Client: The target is a DUF3990 domain-containing protein from the Terrabacteria group: MSDVPTSELVTLYHGTSVDSALDILNNGLNIDKLTALQSGGAEQLGTGWYAAFDPEVAWFFASLAPGAQQGYTVVEARVPQAELHDMEANGLVVRSRIAGVPFDAGQYRFVPSAFEQLNRIVEFRPYRESSQ

The starting binder is a nanobody: EVQLVESGGGVVQPGGSLRLSCAASGFTESIHIMYWYRQAAGIERELIASIFRSGRTFYVDSVKGRFTISRDNSENTMYLQMNSLRAEDTGLYYCAADVLYSSTVVEKRYRYWGQGTLVTVSS

Backbone model:
């Protein structure tokens, strides 16, 4: 069987407190630590883990996260495009638009049942603005 | 040695105007965002406006159209022009600044605070 070409990676951005970011980088997504508000300010958008297409949107929500007064940051999530499309088709991620913010921007919400798969397929990395 | 110093507060009648200043000194790291917060008696400190290094701004709904935040490109000085002042604008106004630290495991921002300047709107 010939190899399937490697799918392109989609980079998503998650803004949160430094402590939460370090936990994600070290341990991945943990359903026992999930709240709908850990992405900051998105209380009416439903339960899950939120990731934006634009790092400035992620920075905005990071500043609103619980614990942000002790420092806040952005985590990159690099997701194979084919896996992301499959997850969306299976209802494991929902695209939404952010209401009531200074940005006209979309984001993904990954439902809690997606976390095991995300931890297997996603490379979580610290976001570094200077390296862009 | 890091210092944020607010000035320009005072007593003004409803419908009046004030201009606040915030001078930042002693910072060796980049100041990424500057903010104005206010605190009325018995209430938690609330964000009212912010300005990014890029010049992009954000305002809460209660001050939109009445307040204008600005930043001197060549100075570490931020301003808040407050117009059409109302009694509910009375409070202690704080300057804050987020500093970006890029030499750590994650790039992170911390918020530093000034001591505040009092604005009283009364007839």
């Amino acid at each position: 069987m010939s190899d399937v070409p490697t799918s392109e990676l989609v980079t998503l951005y998650h803004g949160t407190s430094v402590d939460s970011a370090l936990d994600i980088l070290n341990n991945g997504l943990n359903i026992d630590k999930l709240t709908a508000l850990q992405s900051g300010g998105a209380e009416q958008l439903g339960t899950g883990w939120y990731a934006a297409f634009d790092p400035e949107v992620a920075w905005f929500f990071a500043s609103l996260a619980p614990g942000a007064q002790q420092g806040y940051t952005v985590v990159e999530a690099r997701v194979p495009q084919a896996e992301l499309h499959d997850m969306e088709a299976n209802g494991l991620v929902v695209r939404s638009r952010i209401a009531g913010v200074p940005f006209d921007a979309g984001q993904y919400r990954f439902v809690p049942s997606a976390f095991e798969q995300l931890n297997r397929i996603v490379e979580f990395r610290p976001y570094r603005e200077s390296s862009q | 040695e890091v210092q944020l110093v607010e000035s320009g507060g005072g007593v003004v009648q409803p419908g009046g105007s004030l201009r606040l200043s915030c001078a930042a000194s002693g910072f060796t790291e980049s100041i990424h965002i500057m903010y104005w917060y206010r605190q009325a008696a018995g209430i938690e400190r609330e964000l009212i406006a912010s300005i990014f290094r890029s010049g992009r701004t954000f305002y809460v709904d209660s001050v939109k159209g009445r307040f204008t935040i600005s930043r001197d490109n060549s100075e570490n000085t931020m301003y808040l022009q407050m117009n059409s002042l109302r009694a509910e604008d009375t409070g202690l106004y704080y300057c804050a600044a987020d500093v970006l630290y890029s030499s750590t495991v994650v790039e992170k921002r911390y918020r530093y605070w000034g001591q505040g300047t009092l604005v009283t709107v009364s007839s």

How does it sit?

Consultant: Mostly on its CDR3 loop. Numbering sequentially along each chain, binder Asp98 hydrogen-bonds to target Tyr72, while binder residues 104 to 110 make backbone hydrogen bonds with target Tyr72, Thr73 and Arg128 and cover target Val18, Leu22 and Trp59. In CDR2, Arg56 and Phe58 rest against target Phe103 and Pro102, respectively. All structures and binding changes here are computed, not measured.

Client: Binder Ile33, in CDR1, has no steady target contact. Does mutating isoleucine 33 to lysine damage binding?

Consultant: It does; predicted binding suffers. The mutant cannot be placed reliably on the target. No lost contact explains this, though isoleucine may support the binder's own loops.

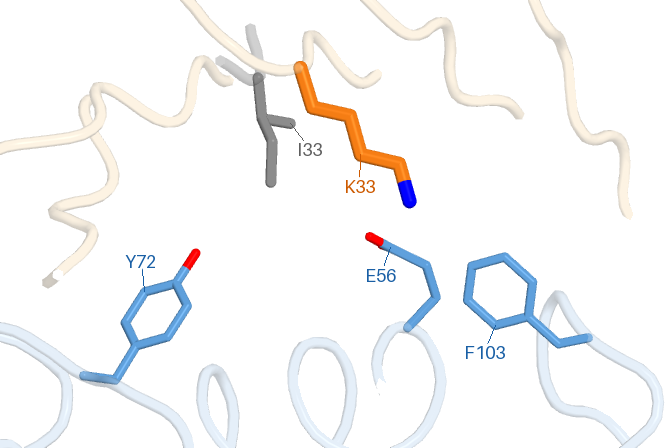
Isoleucine 33 to lysine, with the old side chain gray, the new one orange, and target Glu56, Tyr72 and Phe103 blue. These views use one predicted model apiece and draw its polar contacts as dashes; some don't hold up in repeat predictions, and the text doesn't count them.

Client: Binder Glu107 lies against target Arg128 and hydrogen-bonds to Thr73 and the Glu129 backbone. Does glutamate 107 to arginine gain or lose affinity?

Consultant: It loses predicted affinity, and its placement becomes uncertain. A positive charge beside target Arg128 probably turns attraction into repulsion.

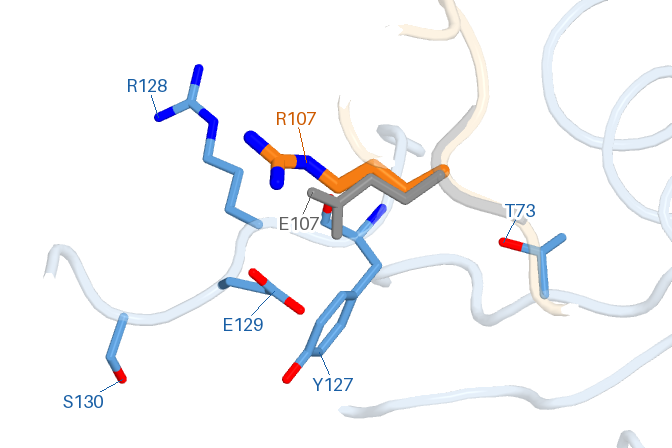
Glutamate 107 to arginine, with target Thr73, Arg128 and Glu129.

Client: Binder Val106 touches target Val18 and Thr73. Say we change valine 106 to arginine. Gain, loss, or no real change?

Consultant: A predicted loss, with no dependable binding arrangement. This largely nonpolar patch likely has trouble accommodating a long, charged side chain.

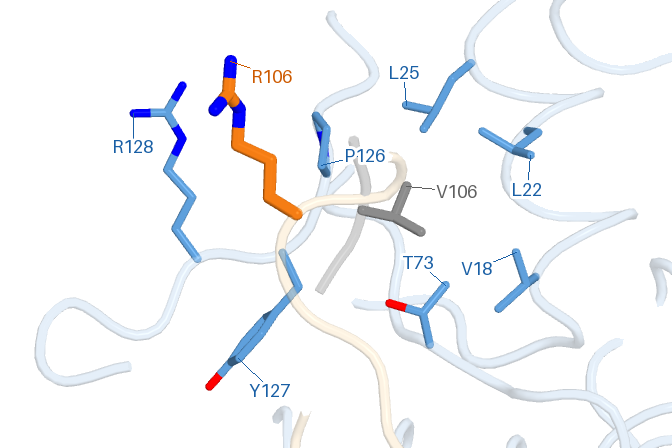
Valine 106 to arginine, with target Val18, Leu22 and Thr73.

Client: In CDR1, His32 only grazes target Glu129. Assess whether histidine 32 to leucine damages binding.

Consultant: It doesn't; predicted binding improves. This mutant becomes the reference, the design that mutations are built on and compared with. Leu32 has no steady target partner, so the contacts leave the gain unexplained.

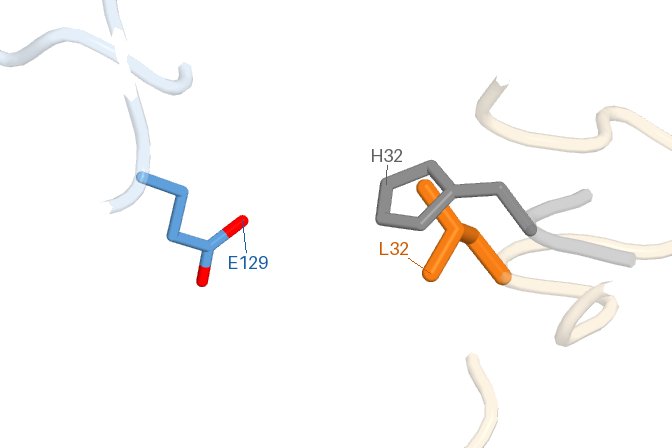
Histidine 32 to leucine, with target Glu129.

Client: In this reference, binder Arg56 has no lasting contact with the target. Does arginine 56 to tyrosine gain or lose affinity?

Consultant: It loses affinity in the model, and no clear docking emerges. The contacts give no reason, though a positive charge may suit the target's acidic Asp54 and Glu56.

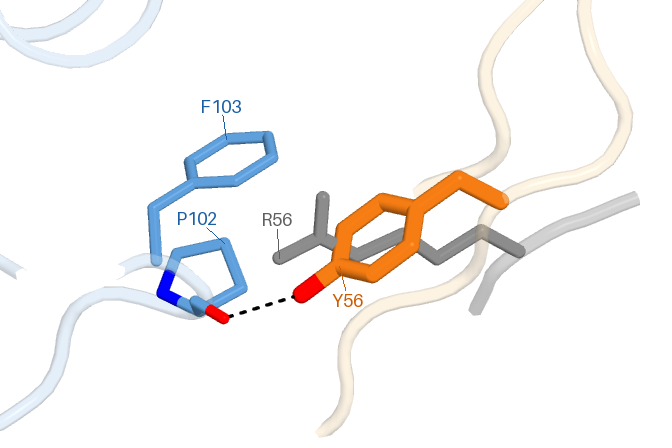
Arginine 56 to tyrosine, with target Pro102 and Phe103.

Client: Binder Thr104 now just brushes target Arg128. Say we make threonine 104 to glutamine. Gain, loss, or no real change?

Consultant: A computed loss, with the binder's position unresolved. So faint a contact explains little; perhaps the short, branched threonine helps shape CDR3.

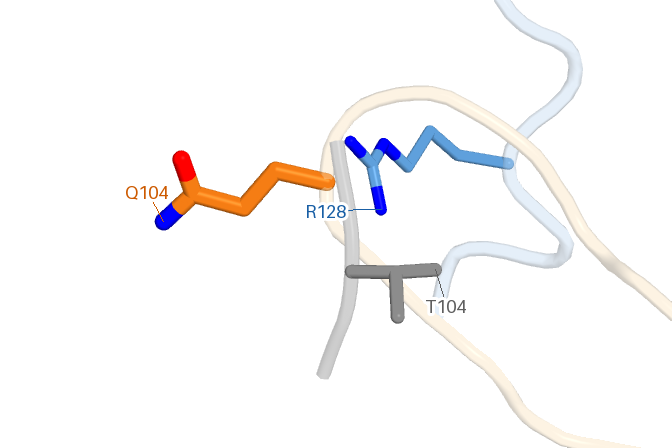
Threonine 104 to glutamine, laid onto the earlier design's pose, with target Arg128.

Client: Binder Phe58 leans on target Pro102. Does phenylalanine 58 to valine damage binding?

Consultant: It doesn't; predicted binding is stable. Valine gives up that contact, while binder Lys108 picks up target Gly71. The ring seems dispensable, but the reference keeps it.

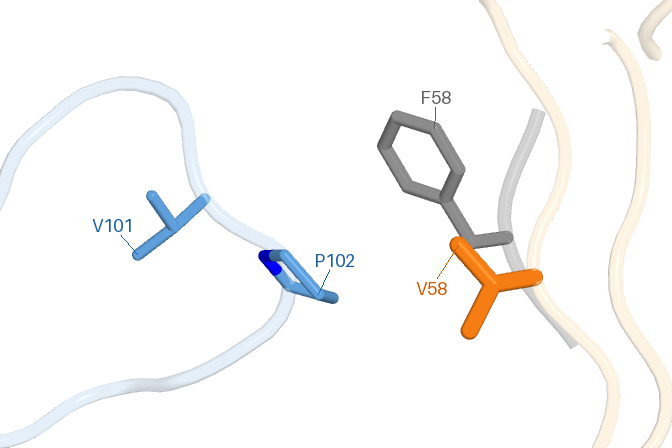
Phenylalanine 58 to valine, with target Val101 and Pro102.

Client: Binder Arg109 lies against target Trp59 and Tyr72, bonding backbone to backbone with the latter. Does arginine 109 to glutamine gain or lose affinity?

Consultant: Neither; predicted affinity is about the same, so the reference stands. Glutamine keeps those contacts, suggesting the positive charge is unnecessary. Binder Leu32 gains target Trp59, binder Phe52 gains target Glu56 and Phe60, and binder Val106 loses target Val18.

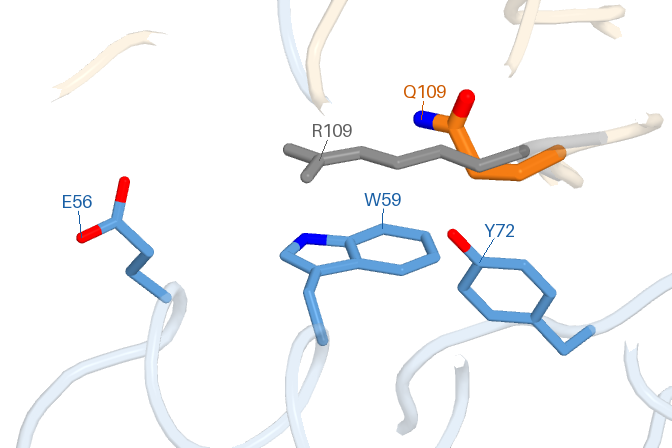
Arginine 109 to glutamine, with target Glu56, Trp59 and Tyr72.

Client: Back at binder Phe58, on target Pro102, say we try phenylalanine 58 to tryptophan. Gain, loss, or no real change?

Consultant: No real change is predicted, and phenylalanine stays. Tryptophan meets the same proline, and binder Tyr110 adds target Gln69. With valine also tolerated, size seems to matter little here.

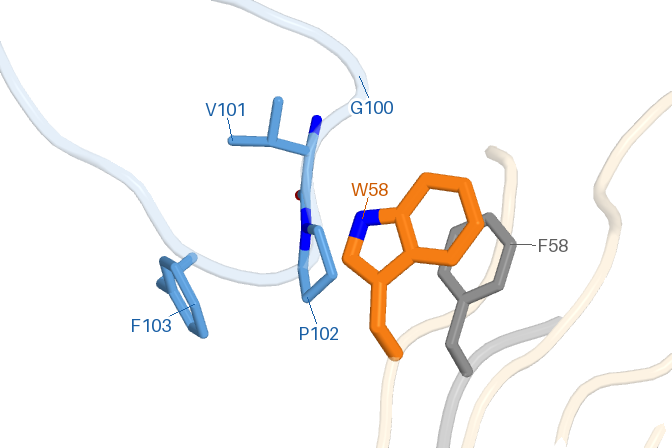
Phenylalanine 58 to tryptophan, with target Val101, Pro102 and Phe103.

Client: Binder Lys108 sits against target Val18. Assess whether lysine 108 to tyrosine damages binding.

Consultant: It doesn't; modelled binding improves, and Tyr108 joins Leu32 in the reference. Tyrosine still touches target Val18, and its ring may suit that nonpolar neighbor better than lysine does. Binder Arg111 also gains a hydrogen bond to target Tyr72, while binder Val106 eases away from target Val18 and Thr73, so the benefit could be partly indirect.

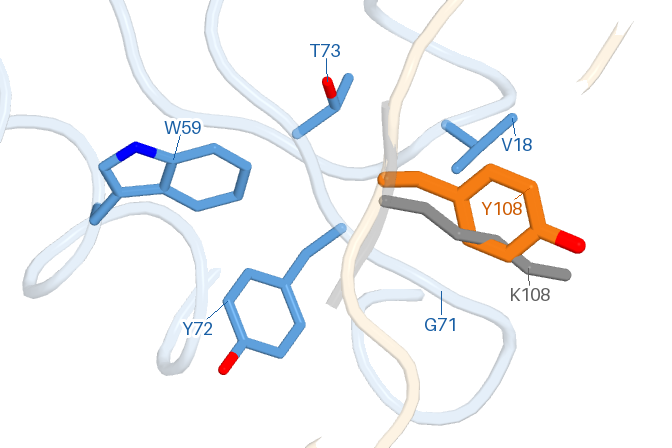
Lysine 108 to tyrosine, with target Val18, Gly71 and Tyr72.

Client: Binder Asp98 hydrogen-bonds to target Tyr72. Tell me whether aspartate 98 to asparagine gains or loses affinity.

Consultant: It loses a great deal of predicted affinity, and no trustworthy complex forms. Asparagine is nearly the same size but neutral, so the bond to the tyrosine probably depends on the carboxylate, a stronger acceptor.

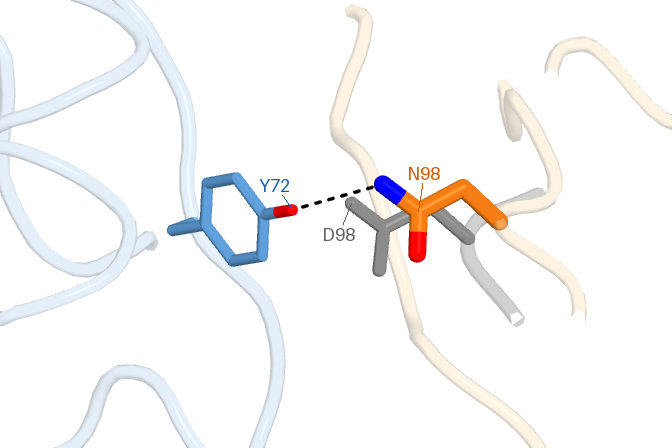
Aspartate 98 to asparagine, with target Tyr72.

Client: Binder Val106 now only skims target Val18, Leu22, Thr73 and their neighbors. Say we make valine 106 to leucine. Gain, loss, or no real change?

Consultant: No real change in the prediction, so valine stays. Leucine settles against all three, but filling this patch more snugly apparently adds little.

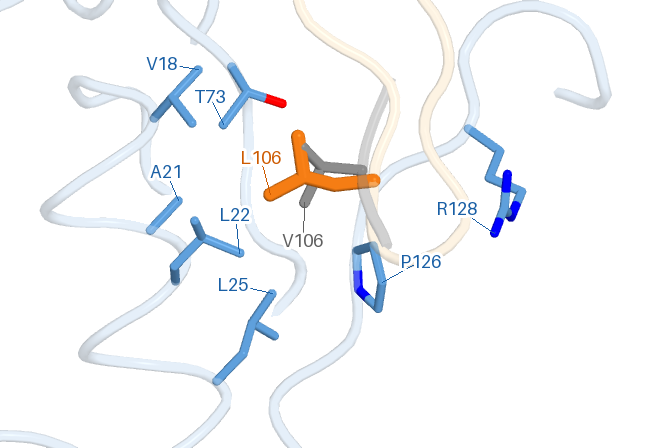
Valine 106 to leucine, with target Val18, Leu22 and Thr73.

Client: Binder Arg109 still touches target Trp59 and Tyr72, with its backbone bond intact. Does arginine 109 to glutamate damage binding?

Consultant: It does; predicted binding suffers badly, leaving no credible placement. Since the similarly sized glutamine is tolerated, the negative charge is the likely cause, perhaps repelled by nearby target Glu56 and Glu129.

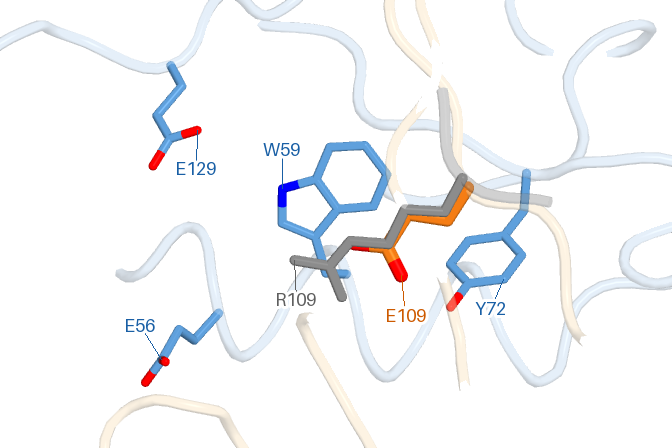
Arginine 109 to glutamate, with target Glu56, Trp59, Tyr72 and Glu129.

Client: From those same contacts, say we change arginine 109 to alanine. Gain, loss, or no real change?

Consultant: A predicted gain, and Ala109 enters the reference. It keeps the backbone bond and contact with target Tyr72 but leaves Trp59. The binder shifts: its Leu32 reaches target Trp59 and Glu129, its Tyr35 hydrogen-bonds to target Ser63, and its Arg111 loses the bond to target Tyr72. A small side chain may let CDR1 settle in more fully than arginine or glutamine allows.

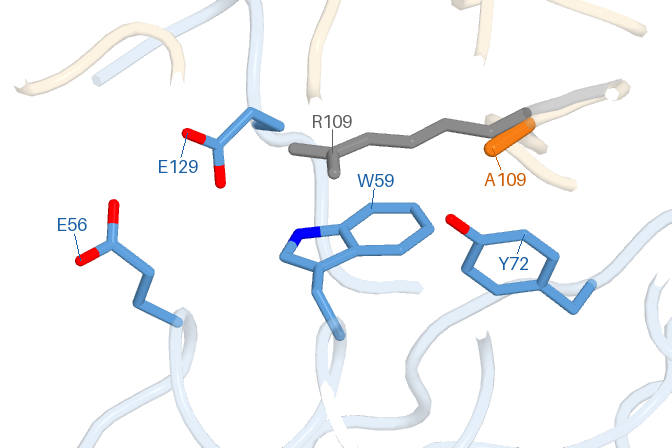
Arginine 109 to alanine, with target Glu56, Trp59, Tyr72 and Glu129.

Client: In CDR3, Leu100 rests on target Trp59 and Glu129. Assess whether leucine 100 to tyrosine damages binding.

Consultant: It doesn't; computed binding is stable, and leucine stays. Tyrosine holds both contacts, so either bulky residue seems to serve. Binder Leu32, Arg56 and Val105 stop pressing on target Glu129, Glu56 and Leu22, respectively, at no evident net cost.

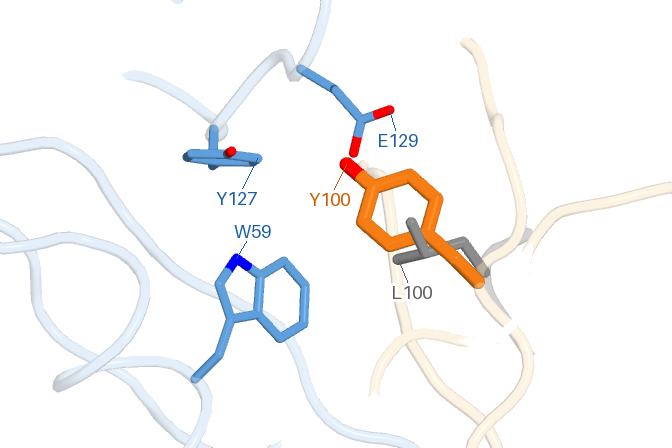
Leucine 100 to tyrosine, with target Trp59, Tyr127 and Glu129.

Client: Binder Val105 touches target Leu22. Does valine 105 to proline gain or lose affinity?

Consultant: Neither; expected affinity is essentially unchanged, and the reference stands. Proline keeps that contact, binder Val106 gains target Thr73, and binder Phe58 loses target Val101. The loop apparently tolerates a stiffer backbone here.

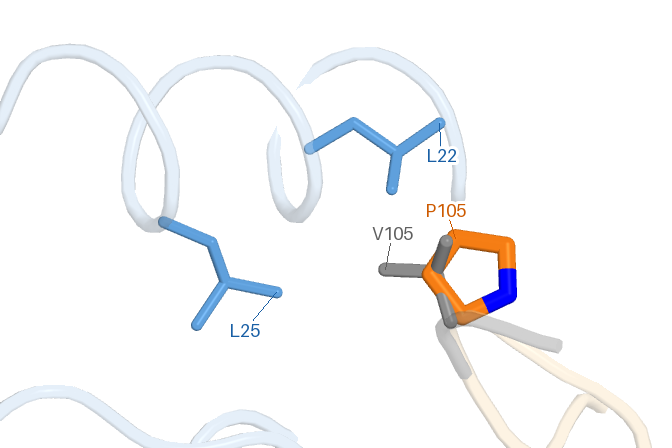
Valine 105 to proline, with target Leu22 and Leu25.

Client: Binder Val106 remains in light contact with the patch around target Leu22 and Thr73. Say we try valine 106 to isoleucine. Gain, loss, or no real change?

Consultant: No real change is predicted, so valine remains. Isoleucine meets both more firmly, while binder Val105 loses target Leu22 and binder Phe58 loses target Val101. As with leucine, extra nonpolar bulk seems tolerated without being rewarded.

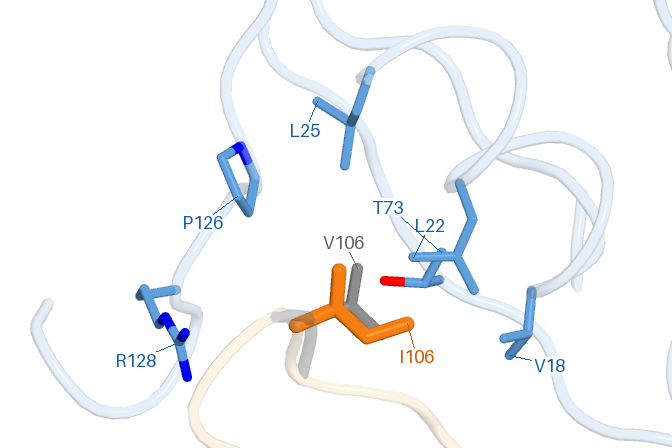
Valine 106 to isoleucine, with target Val18, Leu22 and Thr73.

Client: Returning to binder Val105, against target Leu22, does valine 105 to leucine damage binding?

Consultant: It doesn't; predicted binding is stable, and the reference holds. Leucine keeps the contact, while binder Phe58 loses target Val101. Several nonpolar shapes appear to cover target Leu22 equally well.

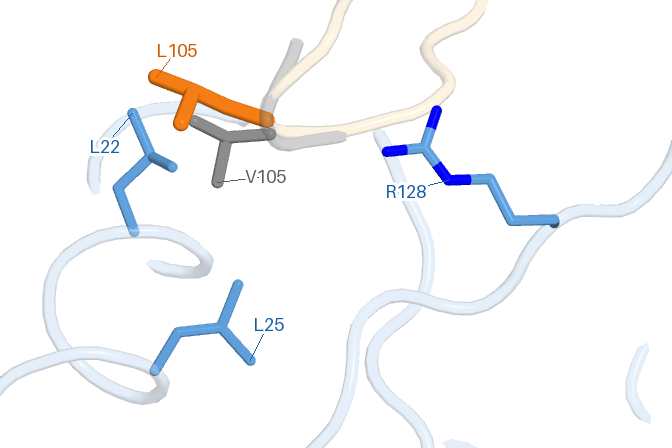
Valine 105 to leucine, with target Leu22, Leu25 and Arg128.

Client: Which design ranks highest overall?

Consultant: The one combining histidine 32 to leucine, lysine 108 to tyrosine and arginine 109 to alanine. It is predicted to bind far better than the start, and its interface is modelled with confidence.

Its sequence is: EVQLVESGGGVVQPGGSLRLSCAASGFTESILIMYWYRQAAGIERELIASIFRSGRTFYVDSVKGRFTISRDNSENTMYLQMNSLRAEDTGLYYCAADVLYSSTVVEYAYRYWGQGTLVTVSS

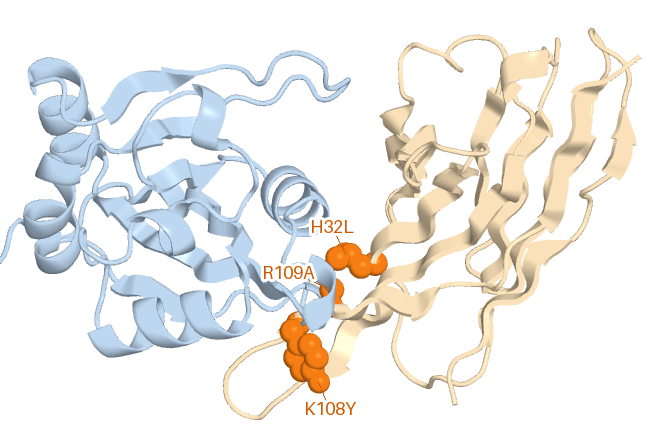
The whole final complex, with the target pale blue, the binder pale orange, and side chains that differ from the start as orange spheres.

Client: So what does this target want from a binder?

Consultant: The predictions favor a CDR3 anchored on target Tyr72 by binder Asp98 and the backbone of position 109, where small, neutral alanine fares best of those tried. They also favor binder Glu107 beside target Arg128, tyrosine at 108 against target Val18, and leucine at 32, which ends up on target Trp59. In the final model, binder Arg56 forms salt bridges with target Asp54 and Glu56, as binder Arg53 does with target Glu129, though position 53 is untested.

Binder positions 58, 100, 105 and 106 accept the nonpolar or aromatic replacements tried, without predicted benefit. Above all, the predictions argue against neutralizing binder Asp98 or putting an acid at 109. They also disfavor positive charges at binder positions 33, 106 and 107, tyrosine at 56 and glutamine at 104.